# Mutations in an antibody Fv against a bacterial endonuclease

Target, a bacterial endonuclease: MNKGYVYFLTNYRRTPIYIGVTNNIHSRVWKHKLGEGSLFTSKYKLTILIYAEEYDTISDAIAREKQLKNWHKQWKWNLVKQNNPTLEDWYDTLRGW

Starting Fv, with heavy (H:) and light (L:) chains each numbered sequentially: VH: EVQLVQSGAEVKKPGSSVKVSCKASGYTFTSSFIHWVRQAPGQGLEWIGEIYAYSGRTNYNQKFKDRATLTVDKSTSTAYMELSSLRSEDTAVYYCARQPLIQSPSPDSDIWGQGTLVTVSS VL: DIQMTQSPSSVSASVGDRVTITCKASQGDQPYLAWYQQKPGKSPKLLIYAAGILQSGVPSRFSDSGSGTDFTLTISSLQPEDFATYFCQQRYDGTYTFGGGTKVEIK

Computed backbone of the complex, before any changes:
């Protein structure tokens, strides 16, 4: 199955939320950590994985990403904190992913 | 198969402590939070707290923070909930429940232990 | 403390009926609540999370609506296996709070 993922990144201060979509979450987040993700995420050092969702298809993940980008900023933070209250970087838990 | 298997029922006296175990299998234990929820007979659900299996960091319901202790043993993929200074109103079924880090609509994303009845009586 | 007021506390209904359960939070600003079903002697089962996304294997007759502090679970055509107790659940400011439950009984 070609799974799709929606993921949230932040900086070391945990101030902004960036929302991305990918079919390979481990390698995609690694690219962000190397500064190779996008011009925006590289410029603002958005490398900390604080939230993710998995979907059966990339199309479902893309639809979810569009929905989430229209949410209030506070709703995005509430969603993250419901699932990651300490805003820890989940990247290392993806080893072998 | 993703499973949470809890320790067996316990009968305790007031003032004592109980430690309930919750053994996980079928998934990467450290990629999850474990929640503890209790349900007194005929009553609703009451959240006790959570533990991040990777770091051991905890977050407690204020009601329980002075009496509850959540721990994990990563080497055995087991979570523990200890509740001290037991009273009769602590009689309940205690559940552990998995919260995966990555949310999914898959059937394996909503996994609860079978429950552990703790009876506190003199 | 955050309170979740769930209503009604019970409802008697027949197979095929439309059942609506409401949940109101005393505090919060949420895009969604979680909804659980529990049958006697069993662990709770998640039905709905993430604003109307059903858990896999949950029938499409279950849906939710609402935002902020006011939310509704709807069963569009009640089936025999739907007689159970239903709970809403919110997480706000680090605390999980459950509603008091709604028992759906056969009429």
């Amino acid at each position: 199955m070609n799974k799709g993922y929606v993921y949230f990144l932040t900086n070391y201060r945990r101030t902004p939320i960036y929302i991305g979509v990918t079919n390979n979450i481990h390698s995609r987040v690694w690219k962000h950590k190397l500064g190779e993700g996008s011009l925006f995420t590289s410029k603002y050092k958005l490398t900390i994985l604080i939230y993710a969702e998995e979907y059966d298809t990339i199309s479902d993940a893309i639809a979810r990403e569009k929905q989430l980008k229209n949410w209030h900023k506070q709703w995005k933070w509430n969603l993250v904190k419901q699932n990651n209250p300490t805003l820890e970087d989940w990247y290392d838990t993806l080893r072998g992913w | 198969e993703v499973q949470l298997v809890q320790s067996g029922a316990e009968v305790k006296k007031p003032g004592s402590s109980v430690k309930v175990s919750c053994k996980a299998s079928g998934y990467t234990f450290t990629s999850s939070f474990i929640h503890w929820v209790r349900q007194a007979p005929g009553q609703g659900l009451e959240w006790i707290g959570e533990i991040y299996a990777y770091s051991g960091r905890t977050n407690y319901n204020q009601k329980f923070k002075d009496r509850a202790t959540l721990t994990v043993d990563k080497s055995t993929s087991t979570a523990y909930m200890e509740l001290s200074s037991l009273r009769s109103e602590d009689t309940a079924v205690y559940y552990c429940a998995r919260q995966p880090l990555i949310q999914s609509p898959s059937p394996d994303s909503d996994i609860w232990g079978q429950g552990t009845l703790v009876t506190v009586s003199s | 403390d955050i309170q979740m007021t769930q209503s009604p506390s019970s409802v008697s209904a027949s197979v095929g009926d439309r059942v609506t359960i409401t949940c109101k939070a005393s505090q919060g600003d949420q895009p969604y609540l979680a909804w659980y079903q529990q049958k006697p002697g069993k662990s709770p089962k998640l039905l709905i999370y993430a604003a109307g996304i059903l858990q896999s294997g949950v029938p499409s007759r279950f849906s939710d609506s609402g935002s902020g502090t006011d939310f509704t679970l709807t069963i569009s055509s009640l089936q025999p296996e739907d007689f159970a107790t239903y709970f809403c659940q919110q997480r706000y400011d680090g605390t999980y709070t459950f509603g008091g439950g709604t028992k759906v009984e056969i009429k």

All structures and binding effects described here came from computation rather than measurement.

## H:F33Y/H:I34M

In CDR-H1, H:F33 rested against target N84 and P85, while H:I34 had no steady target contact. With both mutations, the predicted complex appeared more stable than the starting one, and both were kept. H:Y33 hydrogen-bonded to target N84 and W90 and touched P85 and W90. Its hydroxyl offered a plausible explanation, although this mutant did not separate the mutations.

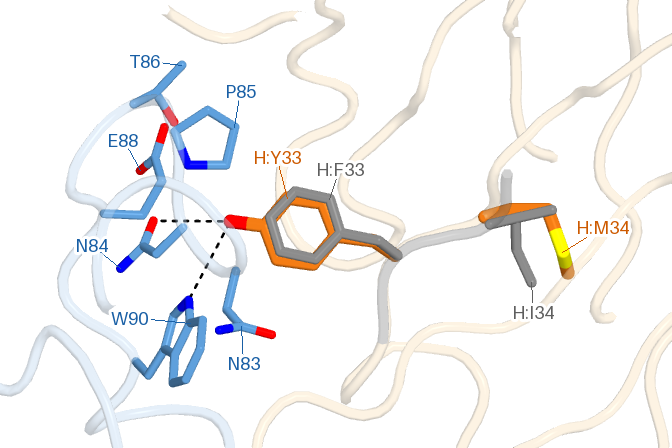
H:F33Y/H:I34M near target N84, P85 and W90, with old side chains gray, new ones orange and target residues blue. In every panel, a dashed line is a polar contact in that particular model; the description keeps to bonds found in a majority of the models.

## H:Y33S

Serine replaced H:Y33, the partner of target N84, P85 and W90. Relative to the best design so far, the mutant was predicted to bind worse. H:S33 made no steady contact, suggesting that a hydroxyl needed the ring to carry it within reach.

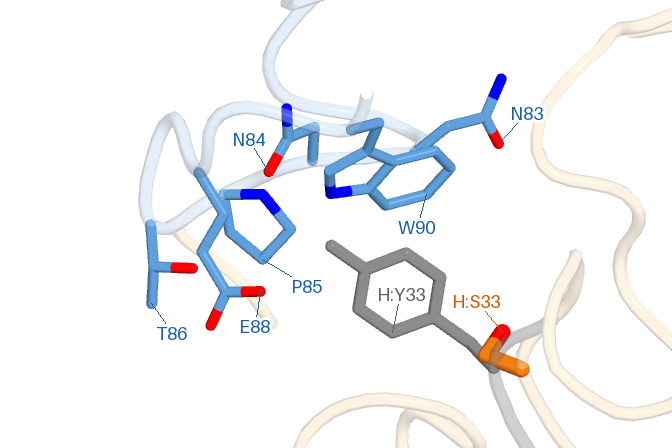
H:Y33S near target N84, P85 and W90.

## H:Y33R

The same tyrosine, hydrogen-bonded to target N84 and W90, became arginine. There was reason to expect much weaker binding. The complex could not be modelled reliably, so contacts did not explain the loss.

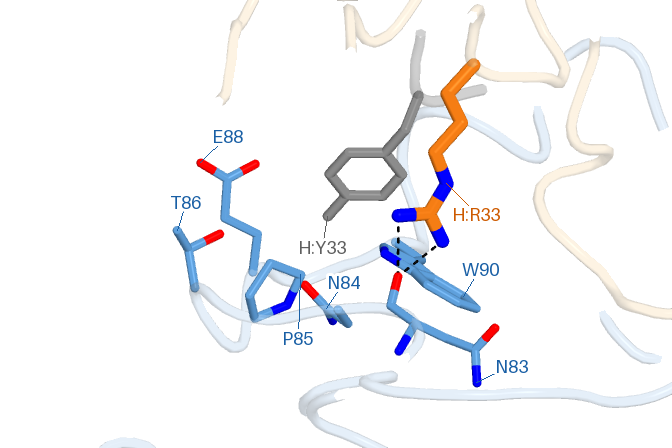
H:Y33R beside target N84, P85 and W90.

## H:Q99Y/L:R91E

H:Q99 in CDR-H3 hydrogen-bonded to the backbone of target N83; L:R91 in CDR-L3 did likewise with target Q82 and also touched P85. In predicted binding, the best design so far had a large advantage. No dependable binding geometry emerged, and the effects of added bulk and reversed charge could not be separated.

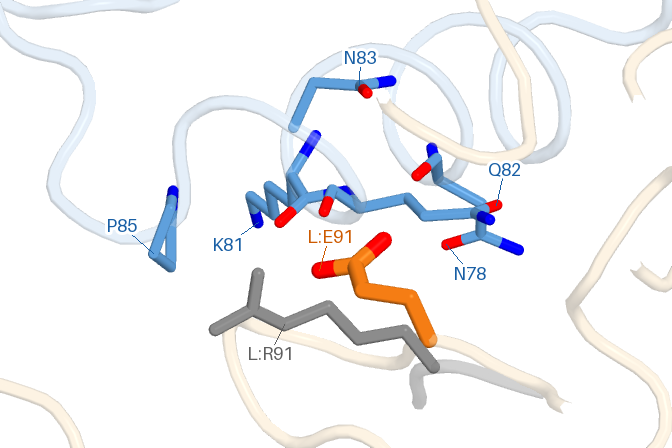
L:R91E laid onto the earlier design's pose, near target K81, Q82 and P85.

## H:Y54N/L:D29Q

H:Y54 in CDR-H2 lay against target D92 and T93. L:D29 in CDR-L1 touched target Q74 and hydrogen-bonded to W75 and, through its own backbone, N78. Carrying both mutations, the computed complex appeared less stable than the best design so far. The antibody's placement was too uncertain to show why.

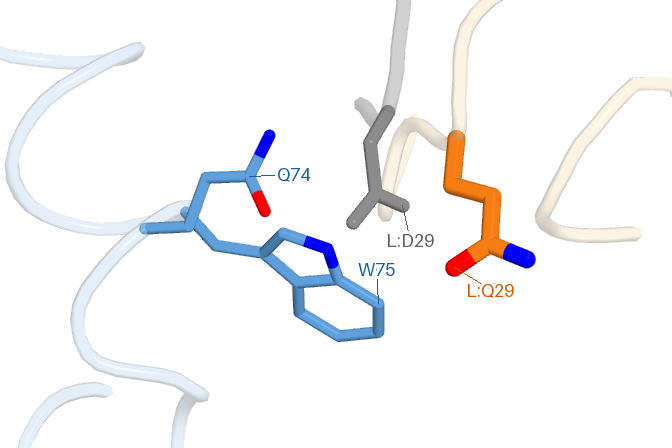
L:D29Q near target Q74 and W75.

## H:Y52I

Isoleucine replaced H:Y52, which leaned on target E88 from CDR-H2. The prediction was that this mutant probably bound worse than the best design so far. H:I52 only grazed target E88 and W90, and H:Y33 lost its hydrogen bond to target N84. A shorter, branched side chain seemed a poor substitute for the flat ring.

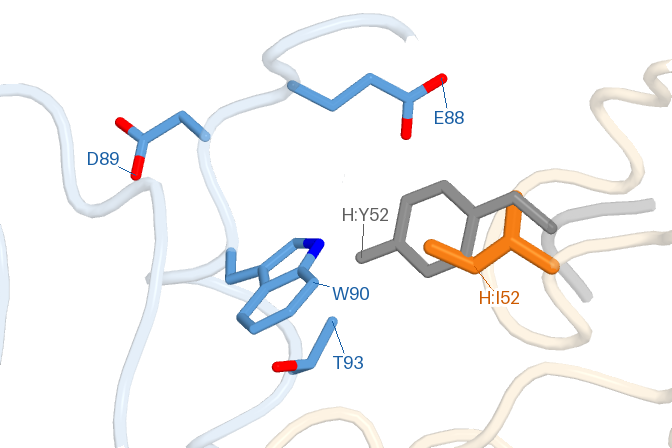
H:Y52I near target E88, W90 and T93.

## H:Q103K

Lysine replaced H:Q103 in CDR-H3, which touched target Y51 and E53, hydrogen-bonded to N83, and paired backbone to backbone with A52 and E54. Binding was expected to be neither stronger nor weaker, and glutamine was retained. H:K103 preserved those hydrogen bonds, probably because backbone pairing depends little on the side chain and lysine is also a long donor.

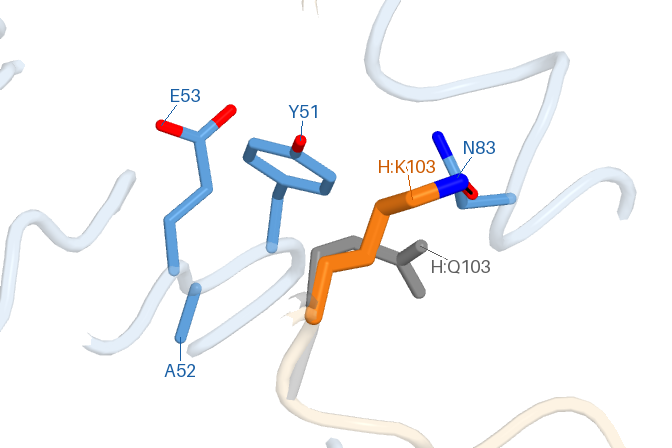
H:Q103K near target Y51, A52, E53 and N83.

## H:Y33F

This reversion removed the hydroxyl from H:Y33, the hydrogen-bond partner of target N84 and W90, while leaving H:M34. The predicted binding advantage went to the best design so far. H:F33 touched only target P85, which supported the hydroxyl as a source of the earlier gain.

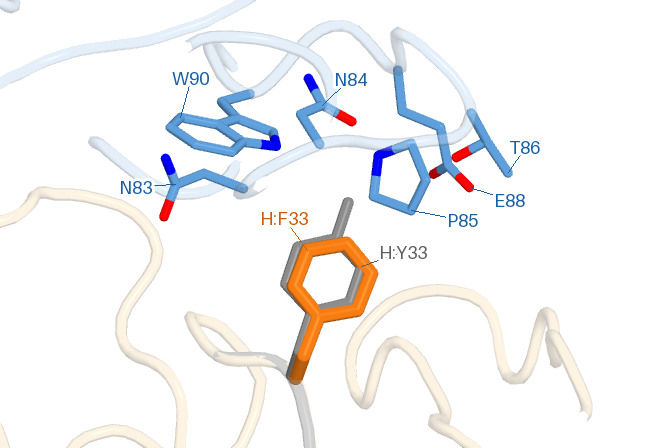
H:Y33F near target N84, P85 and W90.

## L:R91K

L:R91, which met target Q82 and P85, became lysine. The modelled complex appeared less stable than the best design so far. L:K91 still touched target Q82 but lost P85 and the hydrogen bond to the Q82 backbone. Positive charge alone apparently could not replace arginine's longer reach and broad guanidinium group.

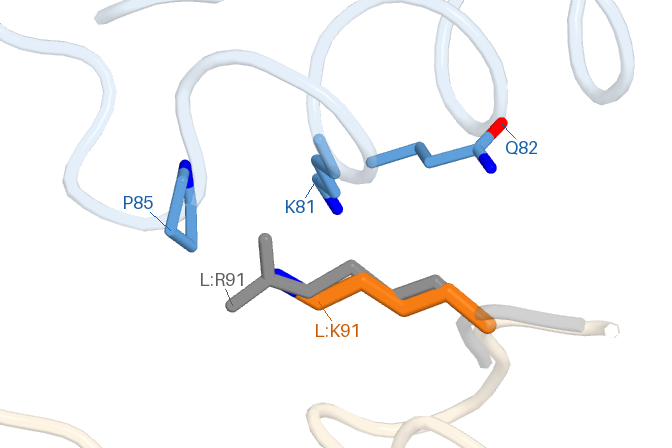
L:R91K near target K81, Q82 and P85.

## H:R57K/L:R91Q

H:R57 in CDR-H2 touched target T86 and formed a salt bridge with E88, while L:R91 engaged target Q82 and P85. Relative to the best design so far, the double mutant was predicted to bind worse. H:K57 retained only target T86, and L:Q91 only a packing contact with target Q82. The missing salt bridge and backbone hydrogen bond may both have mattered.

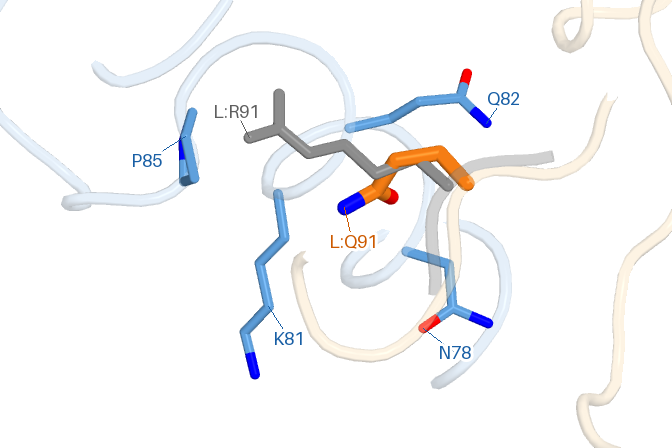
L:R91Q near target K81, Q82 and P85.

## L:D29Q

L:D29, in contact with target Q74, W75 and N78, was now mutated alone. There was reason to expect weaker binding. L:Q29 made only a hydrogen bond from its backbone to target W75, suggesting that the short, charged aspartate fitted this helix better.

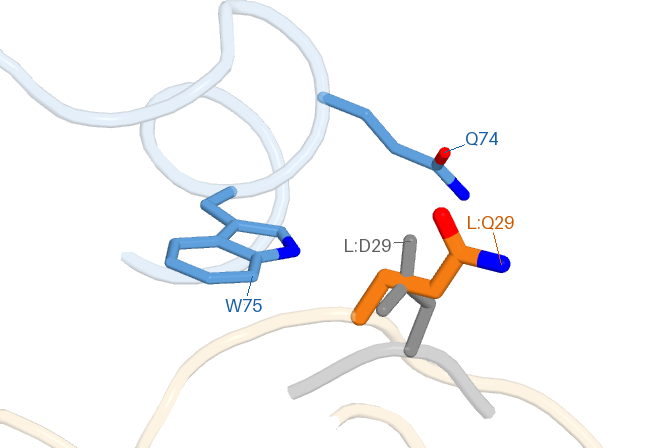
L:D29Q beside target Q74 and W75.

## H:Y54E/L:R91Q

These mutations replaced the ring against target D92 and T93 and the arginine against target Q82 and P85. Predicted binding favored the best design so far by a wide margin. No trustworthy pose was found, so repulsion between H:E54 and target D92 remained a conjecture.

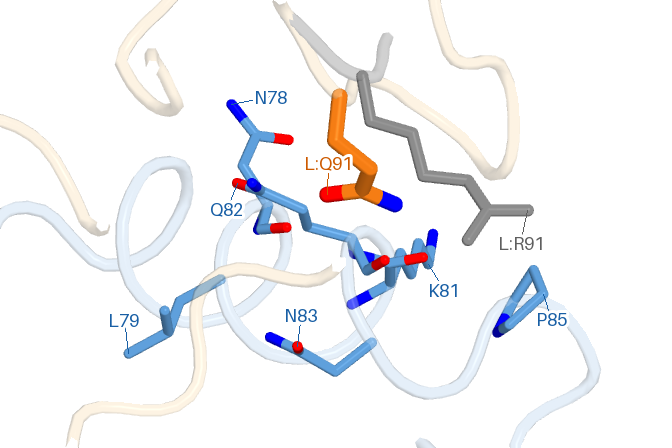
L:R91Q laid onto the earlier design's pose, near target Q82, N83 and P85.

## H:S31R

Arginine replaced H:S31 in CDR-H1, which hydrogen-bonded to the backbone of target T93. The predicted complex appeared more stable than the best design so far, and the mutation was kept. H:R31 retained that bond, added another to the backbone of target R95, and lay against T93 and W97. Its length probably let it engage more of the target's C-terminal end.

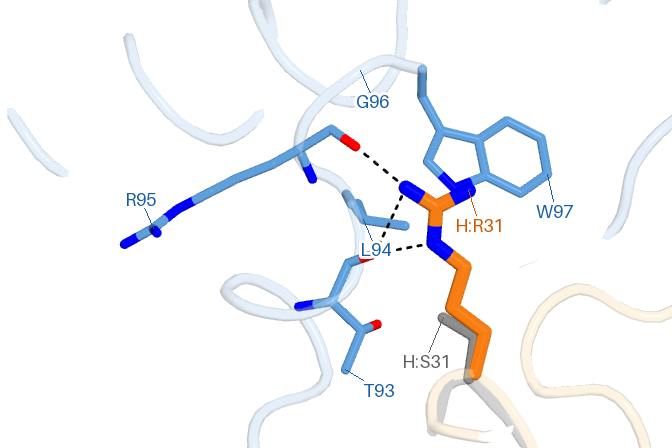
H:S31R near target T93, R95 and W97.

## H:L101Y/H:Q103M

In CDR-H3, H:L101 sat against target W90 and T93, while H:Q103 touched target Y51 and N83 and paired with the A52 and E54 backbone. The mutant was predicted to bind far worse than the best design so far. Both new residues kept these contacts, and H:Y101 added hydrogen bonds to target T93. However, H:R31, H:Y33 and H:I102 lost packing against target T93, W90 and Y5, respectively. Crowding was possible, but the contacts did not clearly explain so large a loss.

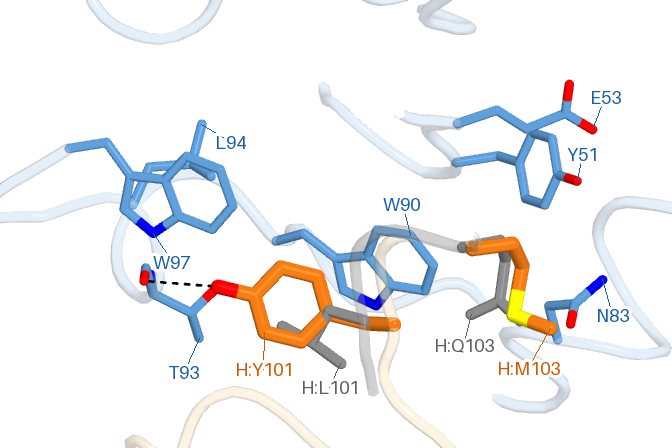
H:L101Y/H:Q103M near target Y51, N83, W90 and T93.

## L:R91K alongside H:R31

Lysine again replaced L:R91, still against target Q82 and P85, this time in the design carrying H:R31. There was reason to expect that it weakened binding. L:K91 touched only target Q82, without hydrogen bonds, again suggesting a need for the guanidinium group.

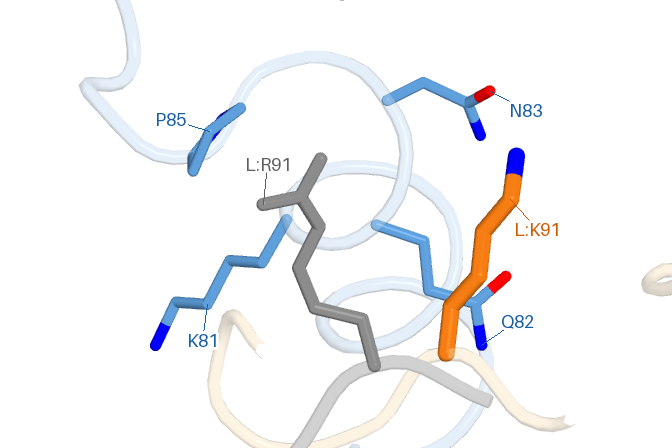
L:R91K beside target K81, Q82, N83 and P85.

## H:P107K

H:P107 in CDR-H3, which had no lasting target contact, became lysine. In predicted binding, the advantage went to the mutant, which became the best design so far. H:K107 formed a salt bridge with target E54, and H:S104, H:P105 and H:S106 gained contacts with target E54, Y55 and D56, respectively. H:Q103 gave up target Y51 and A52. Charge pairing probably helped, and removing proline may have let the loop resettle.

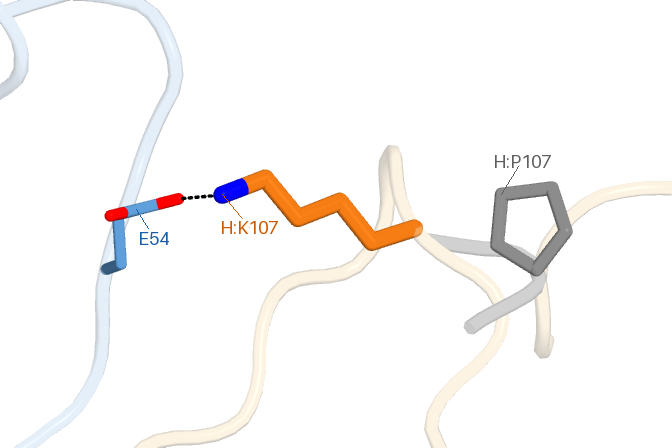
H:P107K with target E54.

## H:S55N/H:Q99L

H:S55 in CDR-H2 just brushed target E88, while H:Q99 touched target N83 and hydrogen-bonded to its backbone. Carrying both mutations, the modelled complex appeared less stable than the best design so far. H:N55 gained a hydrogen bond to target E88, but H:L99 had no steady contact. Losing the polar glutamine may have outweighed that gain, although neither mutation was tested alone.

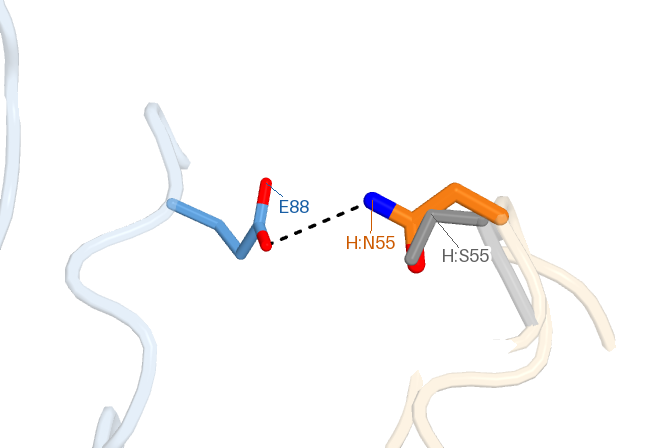
H:S55N near target E88, with the old binder laid onto the new pose.

## H:Y52L

Leucine replaced H:Y52, still resting on target E88. Relative to the best design so far, the mutant was expected to bind worse. Like isoleucine, H:L52 scarcely reached target E88, suggesting that tyrosine's size and shape mattered more than hydrophobicity alone.

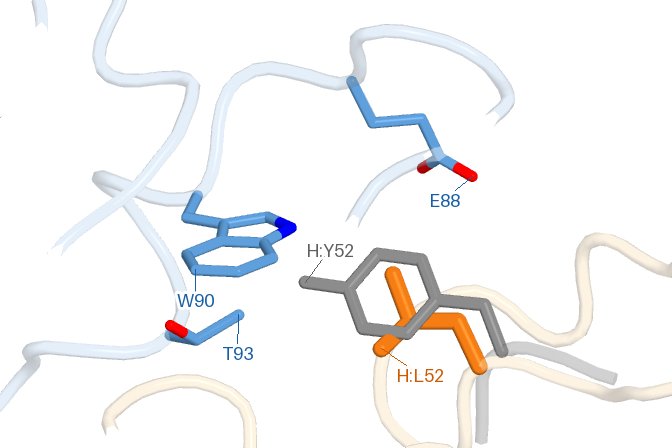
H:Y52L near target E88, W90 and T93.

## H:S31R/H:F33Y/H:I34M/H:P107K

The best design overall combined these mutations. It was predicted to bind far better than the starting Fv, with moderate confidence in its modelled interface.

Final sequence: VH: EVQLVQSGAEVKKPGSSVKVSCKASGYTFTRSYMHWVRQAPGQGLEWIGEIYAYSGRTNYNQKFKDRATLTVDKSTSTAYMELSSLRSEDTAVYYCARQPLIQSPSKDSDIWGQGTLVTVSS VL: DIQMTQSPSSVSASVGDRVTITCKASQGDQPYLAWYQQKPGKSPKLLIYAAGILQSGVPSRFSDSGSGTDFTLTISSLQPEDFATYFCQQRYDGTYTFGGGTKVEIK

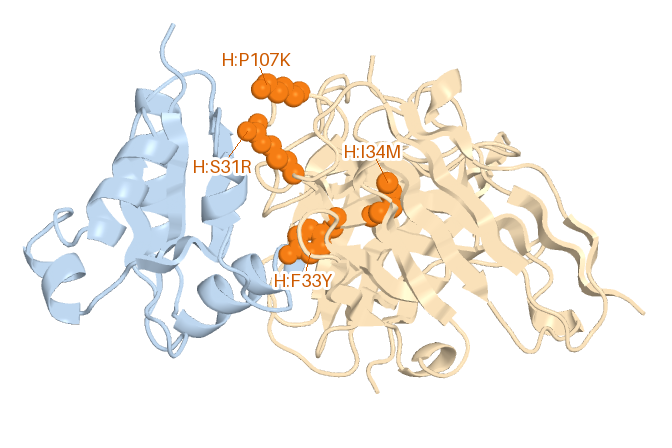
The final complex, with the target pale blue, the binder pale orange and side chains that differ from the start as orange spheres.

The predictions favored side chains long enough to hydrogen-bond to the target's exposed backbone: arginine at H:31 for target T93 and R95, arginine at L:91 for target K81 and Q82, and possibly glutamine at H:99 for target N83. They also favored tyrosine at H:33 for target N84 and W90, tyrosine at H:52 against target E88, lysine at H:107 opposite target E54, and aspartate at L:29 beside target W75. The H:R57 salt bridge, the packing of H:Y54, H:L101 and H:I102, and the backbone pairing of H:103, which accepted glutamine or lysine, also supported the modelled interface, although their contributions were not isolated.

The predictions argued against serine, phenylalanine and especially arginine at H:33, leucine or isoleucine at H:52, lysine at L:91 and glutamine at L:29. H:Q99Y/L:R91E, H:Y54E/L:R91Q and H:L101Y/H:Q103M were strongly disfavored as pairs. Preserving a charge or adding a hydrogen bond was not sufficient for better predicted binding; reach and fit appeared to matter as well.